Biochemist: The target is the bacterial Killer protein: MIGTFRSKALKRLWDKAQEKGIKGDHLGRVKAILSMLAAADALKDLNVPGFYLHSLPGRKPVRHSMRITGNWRITFEWSEGAADKIDYEDYH

The starting nanobody, numbered sequentially along its chain, is: DVQLVESGGGLVQPGGSLRLSCAASGRSVSYLANGWFRQAPGKAREFVVAISIRGSTKDAVSLEGRFTISRDNAKNTVYLQINSLRPEDTAVYYCASAYLFNLSLFGNPSSIDYWGQGTLVTVSS

The predicted pose of the binder on its target:
Amino acid sequence: MIGTFRSKALKRLWDKAQEKGIKGDHLGRVKAILSMLAAADALKDLNVPGFYLHSLPGRKPVRHSMRITGNWRITFEWSEGAADKIDYEDYH
Amino acid sequence: DVQLVESGGGLVQPGGSLRLSCAASGRSVSYLANGWFRQAPGKAREFVVAISIRGSTKDAVSLEGRFTISRDNAKNTVYLQINSLRPEDTAVYYCASAYLFNLSLFGNPSSIDYWGQGTLVTVSS
Repeated sequence: MIGTFRSKALKRLWDKAQEKGIKGDHLGRVKAILSMLAAADALKDLNVPGFYLHSLPGRKPVRHSMRITGNWRITFEWSEGAADKIDYEDYH
Repeated sequence: DVQLVESGGGLVQPGGSLRLSCAASGRSVSYLANGWFRQAPGKAREFVVAISIRGSTKDAVSLEGRFTISRDNAKNTVYLQINSLRPEDTAVYYCASAYLFNLSLFGNPSSIDYWGQGTLVTVSS
């Protein structure tokens, strides 16, 4: 499920369909990832080919990553069936 | 890519019932919000009913609960049950899908990611 957002841009997109702050060529992929987070009951449900779900080392609490394109990621914490502190990050 | 194909349209009498089907391919309907719109001759396409990714539903208040959406994930199919049909329900009915959680956004056609080709429902007078 979708819990909380760290990214204000993702929150506006999810709540209001406002695209400001999201790169235009990312929009389809970002929407798909957010829909997967919304549909998932468990973290393993997000382990879909092509989305590259993995845990980020050294983070407290543990954060997970799903790939948009290039170095861009949706990142989040996962607890009790929900994604929290969902963020939109460039991993350069 | 998602493809949506509607079926089940036809001629019905007032007071009758009809069930429309929307077969999806390319992606599971469980990853999408799904819904129905309709367009009567000379009018704008209007929202009828939607079901969220998590299974909650929202309908157009003006339709008085006569329109019910359901989803069969195993068949990758979305259904519209139309009861107590009226002549003003005559329209082309469109299946629609979107990658969004908030059903209040589904009522805006510009929020829709995929459209079907439509199926005609005619209610005789």

Structural biologist: All structures and outcomes here are computed, and none is confirmed by experiment.

Biochemist: What happens with tyrosine in place of Phe101 and threonine in place of Leu105, in the binder's CDR3?

Structural biologist: The start has no reliable pose, so its contacts are unknown. The pair is predicted to be harmless but no help, and is not kept. Tyr101 grazes the target's Trp14, and Thr105 rests against its Lys16.

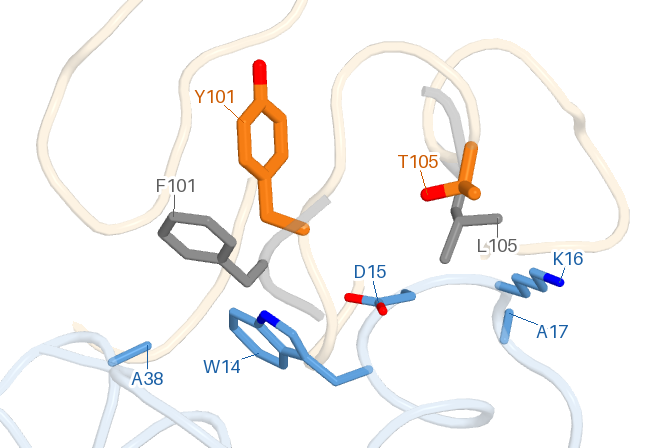
Tyrosine in place of Phe101 and threonine in place of Leu105, with old side chains gray, new ones orange, and target residues including Trp14 and Lys16 blue. Each close-up shows one of several predicted models, with close polar atoms joined by dashes; only those that persist from model to model count as bonds in the text.

Biochemist: And asparagine in place of Ser30 with histidine in place of Tyr31, in CDR1?

Structural biologist: This variant underperforms the start in silico, with no dependable pose to explain why.

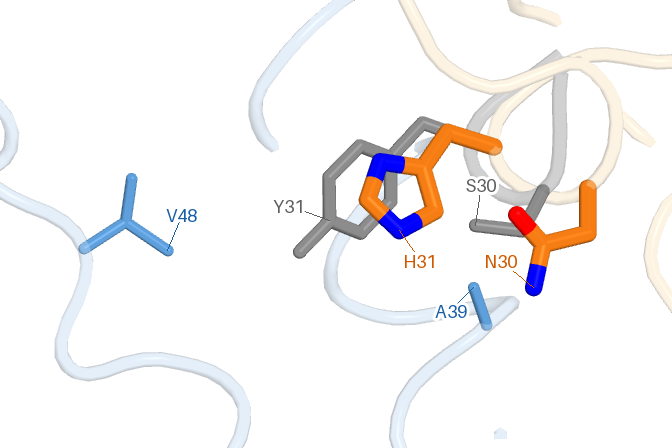
Asparagine in place of Ser30 and histidine in place of Tyr31, with target Ala39 and Val48.

Biochemist: What about leucine in place of Ser30 and isoleucine in place of Phe101?

Structural biologist: It is expected to be a weaker binder than the start. Its placement remains uncertain.

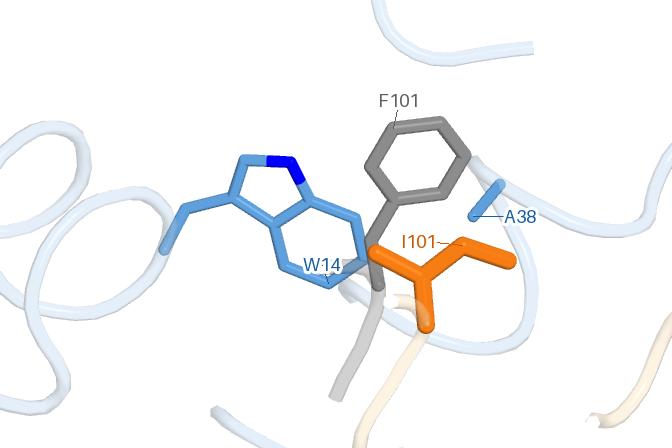
Isoleucine in place of Phe101, with target Trp14 and Ala38.

Biochemist: Glycine in place of Leu105 and leucine in place of Asp113, both in CDR3?

Structural biologist: Together they are predicted to be harmful, again without trustworthy contacts to interpret.

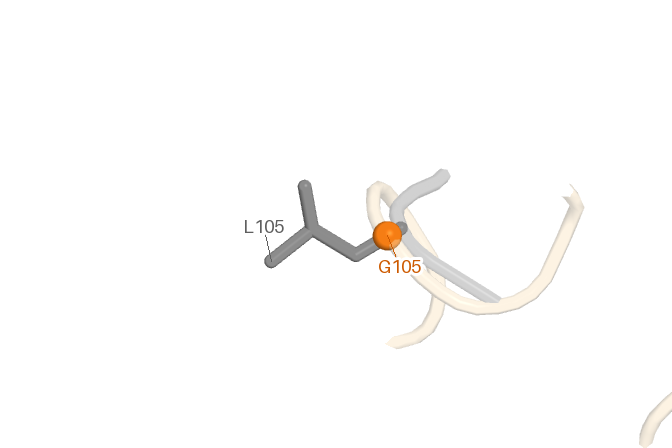
Glycine in place of Leu105, with the old binder overlaid on the new pose.

Biochemist: How does valine in place of Arg54 fare, in CDR2?

Structural biologist: It is predicted to diminish binding, so the start stays. Arginine's charge or reach may matter, but neither pose is secure enough to tell.

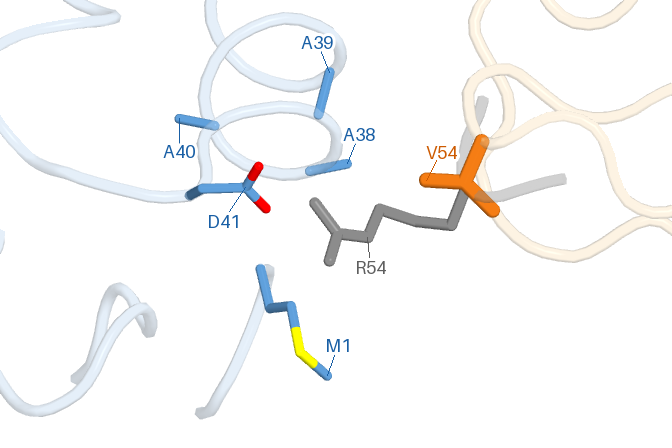
Valine in place of Arg54, with target Met1, Ala38, Ala39 and Asp41.

Biochemist: And lysine in place of Asn102 with asparagine in place of Ser111, in CDR3?

Structural biologist: This variant outperforms the start in silico and becomes the best design so far. Lys102 forms a salt bridge with target Asp15, while Asn111 just brushes target Ala17. Pairing opposite charges may help settle the loop, though neither edit is tested alone.

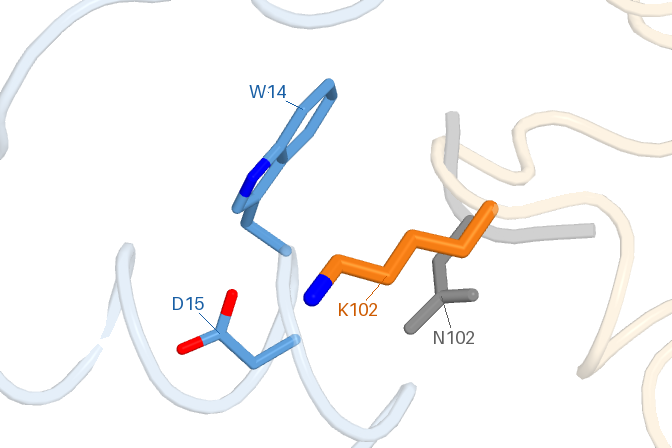
Lysine in place of Asn102, with target Trp14 and Asp15.

Biochemist: Building on that, what does alanine in place of Tyr31 do?

Structural biologist: Tyr31 lies against the target's Met36 and Ala39. The edit is predicted to be very harmful and is dropped. The pose becomes unreliable again, suggesting that a methyl group is too small to cover this hydrophobic patch.

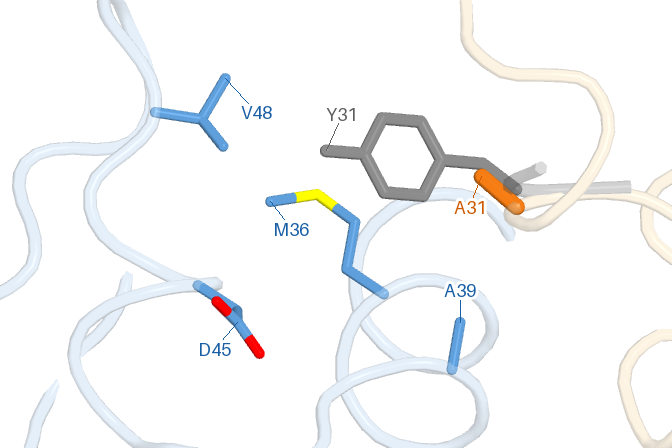
Alanine in place of Tyr31, with target Met36 and Ala39.

Biochemist: What about valine in place of Arg27 and proline in place of Ser28, in CDR1?

Structural biologist: Arg27 skims target Ala32 and Met36, and Ser28 makes no lasting contact. The pair is predicted to boost binding and is carried forward. Neither new residue touches the target consistently, so contacts don't explain the gain. Proline might stiffen the loop.

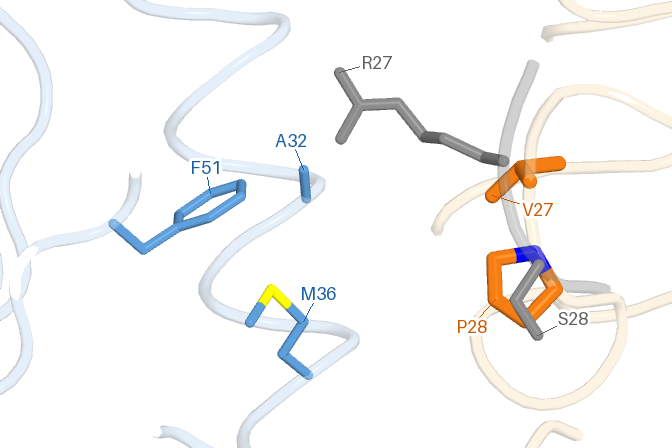
Valine in place of Arg27 and proline in place of Ser28, with target Ala32 and Met36.

Biochemist: Next, phenylalanine in place of Tyr31 and, in CDR3, valine in place of Leu100?

Structural biologist: Tyr31 covers target Met36 and Ala39, while Leu100 hardly reaches target Ser35. The variant is expected to be a stronger binder and becomes the best design so far. Phe31 keeps that packing and adds a backbone hydrogen bond to Ser35, and Val100 grazes target Ala17. The binder's Tyr99 shifts from target Ala32 to Ser35, and its Phe101 gains target Leu34 and Ser35. The loops may fit the helix more snugly, through either edit or both.

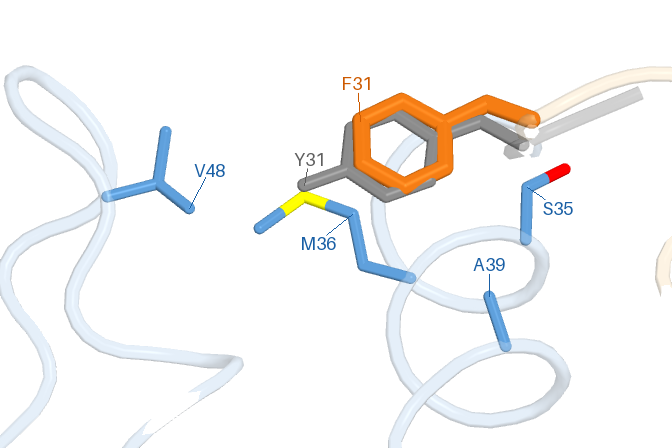
Phenylalanine in place of Tyr31, with target Ser35, Met36 and Ala39.

Biochemist: And proline in place of Leu105?

Structural biologist: Leu105 leans on target Lys16. Proline is predicted to diminish binding sharply, so leucine stays. Pro105 has no stable contact, and despite some new packing elsewhere, the binder's Ile53, Arg54 and Phe101 lose contacts with target Ala38, Ala39 and Ser35, respectively. Proline's constrained backbone probably distorts CDR3, shifting CDR2 on the target too.

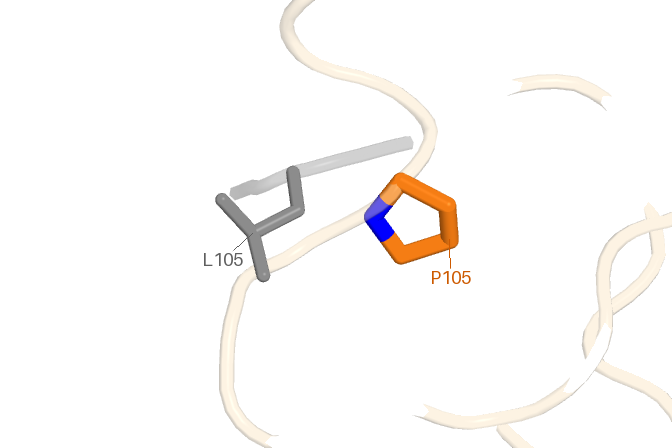
Proline in place of Leu105, with the old binder overlaid on the new pose.

Biochemist: What of leucine in place of Phe31 with phenylalanine in place of Val100?

Structural biologist: Phe31 meets target Ser35, Met36 and Ala39, and Val100 brushes target Ala17. In silico, this underperforms the best design so far. Leu31 retains Ser35 and Met36 but loses Ala39, Phe100 presses against Ala17, and the binder's Tyr99 slips from Ser35 back to Ala32. Either edit could be responsible, judging from this variant alone.

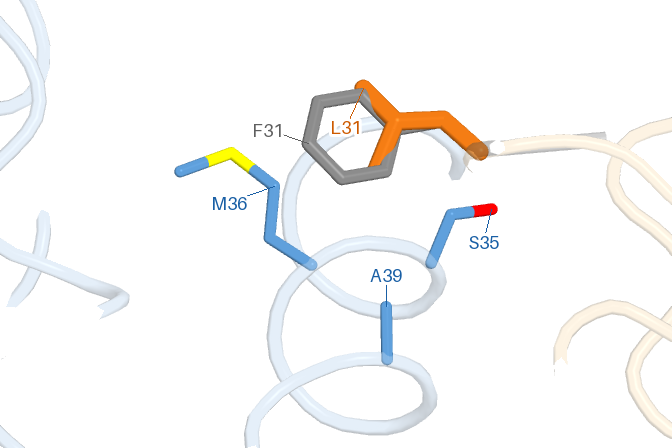
Leucine in place of Phe31, with target Ser35, Met36 and Ala39.

Biochemist: Tyrosine in place of Phe31 and lysine in place of Arg54?

Structural biologist: Phe31 has those same contacts. Arg54 touches the target's Met1, hydrogen-bonds to its backbone at Ala38 and Ala39, and forms a salt bridge with its Asp41. A much weaker binder is expected, and neither edit is kept. Lys54 holds Asp41 and Ala39 but loses Met1 and Ala38, while Tyr31 lacks the Ala39 packing. Lysine probably cannot match arginine's spread of hydrogen-bond donors, though tyrosine may share the blame.

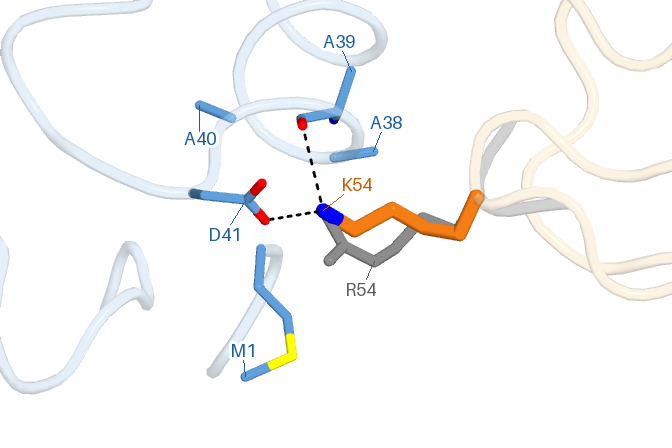
Lysine in place of Arg54, with target Met1, Ala38, Ala39 and Asp41.

Biochemist: How about phenylalanine in place of Tyr99 and tyrosine in place of Phe101?

Structural biologist: In CDR3, Tyr99 sits against target Lys31 and Ser35, and Phe101 against target Trp14, Leu34 and Ser35. The swap is predicted to be severely harmful and is discarded. Phe99 trades Ser35 for target Ala32, and Tyr101 keeps only Trp14. A hydroxyl may fit poorly near the nonpolar Leu34, although the two edits aren't separated.

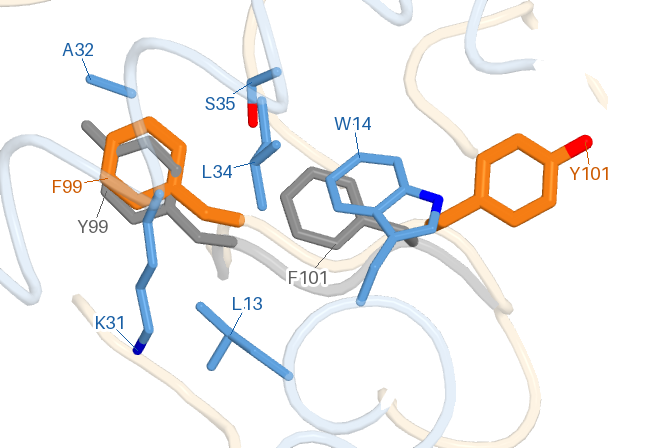
Phenylalanine in place of Tyr99 and tyrosine in place of Phe101, with target Trp14, Lys31, Leu34 and Ser35.

Biochemist: And leucine in place of Phe31 by itself?

Structural biologist: Phe31 covers target Met36 and Ala39, with a backbone hydrogen bond to Ser35. Leucine is predicted to be helpful and is kept. It preserves that bond and the Met36 contact, and nestles against Ser35 instead of Ala39, so its branched shape may suit the helix. This points to Phe100 as the liability in the earlier pairing, perhaps through its bulk.

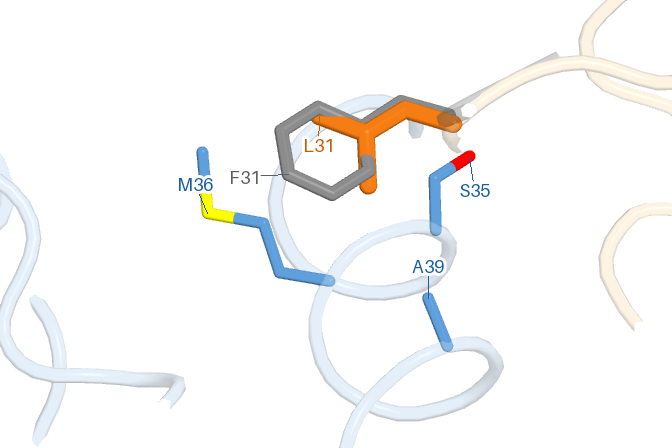
Leucine in place of Phe31, with target Ser35, Met36 and Ala39.

Biochemist: What about isoleucine in place of Leu105 and valine in place of Asn111?

Structural biologist: Leu105 rests on target Lys16, and Asn111 skims target Ala17. The variant underperforms in silico and is set aside. Ile105 reaches both target residues, Val111 still grazes Ala17, and the binder's Lys102 regains a salt bridge with target Asp15, so the contacts don't account for the decline.

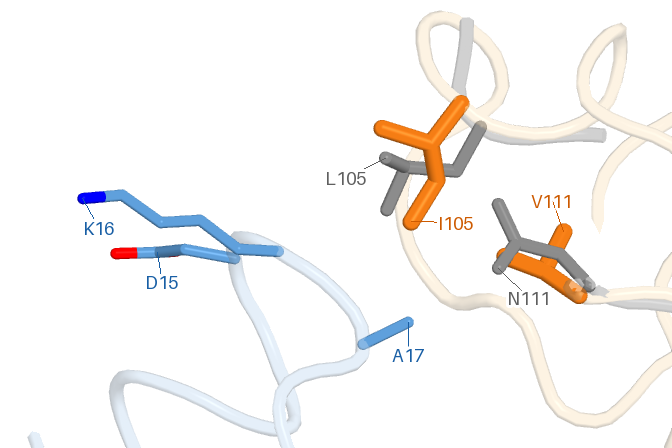
Isoleucine in place of Leu105 and valine in place of Asn111, with target Asp15, Lys16 and Ala17.

Biochemist: And histidine in place of Tyr99 with isoleucine in place of Leu105?

Structural biologist: Tyr99 lies on target Lys31 and Ser35, and Leu105 on target Lys16. These edits are predicted to diminish binding greatly and are not kept. His99 retains Lys31 and hydrogen-bonds to Ser35, while Ile105 retains Lys16. The binder's Ile53 and Asn111 gain packing, but its Phe101 loses target Leu34 and Ser35, which may be the larger cost.

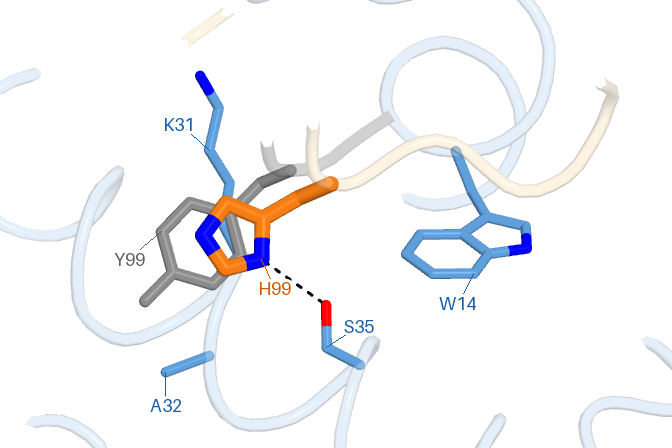
Histidine in place of Tyr99, with target Trp14, Lys31, Ala32 and Ser35.

Biochemist: Which design is best overall?

Structural biologist: The one carrying Val27, Pro28, Leu31, Val100, Lys102 and Asn111. It has a confidently predicted interface and far outperforms the start in silico: DVQLVESGGGLVQPGGSLRLSCAASGVPVSLLANGWFRQAPGKAREFVVAISIRGSTKDAVSLEGRFTISRDNAKNTVYLQINSLRPEDTAVYYCASAYVFKLSLFGNPSNIDYWGQGTLVTVSS

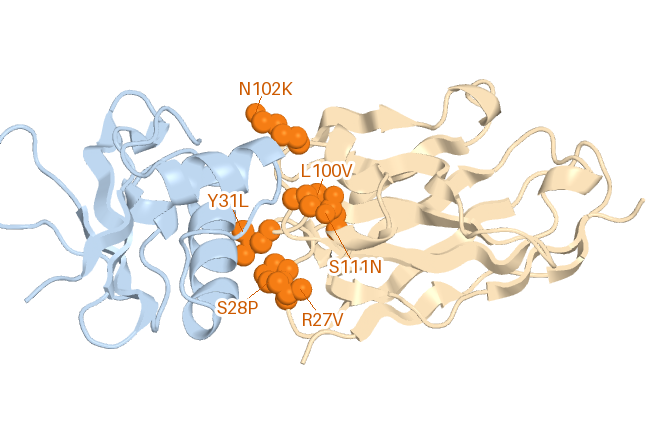
The whole final complex, with the target pale blue, the binder pale orange and side chains that differ from the start as orange spheres.

Biochemist: So what does this target want from a binder?

Structural biologist: The predictions favor nonpolar packing along the target helix from Lys31 to Ala39, supported by charge pairs. Binder position 31 needs a sizeable hydrophobic side chain against target Met36, with leucine the best tried. Ile53 covers target Ser35, Ala38 and Ala39, Tyr99 lies on target Lys31 and Ser35, and Phe101 spans target Trp14, Leu34 and Ser35.

Arginine suits position 54, engaging both target Asp41 and the nearby backbone. Asp113 pairs with target Lys31, and Leu105 rests on target Lys16. Lys102 lies against target Asp15, though without a salt bridge in the final model.

The predictions argue against alanine at binder position 31, valine at 54, phenylalanine at 100 and proline at 105. Paired edits also counsel caution with lysine at 54 and with changing the rings at 99 and 101, however conservative those substitutions look.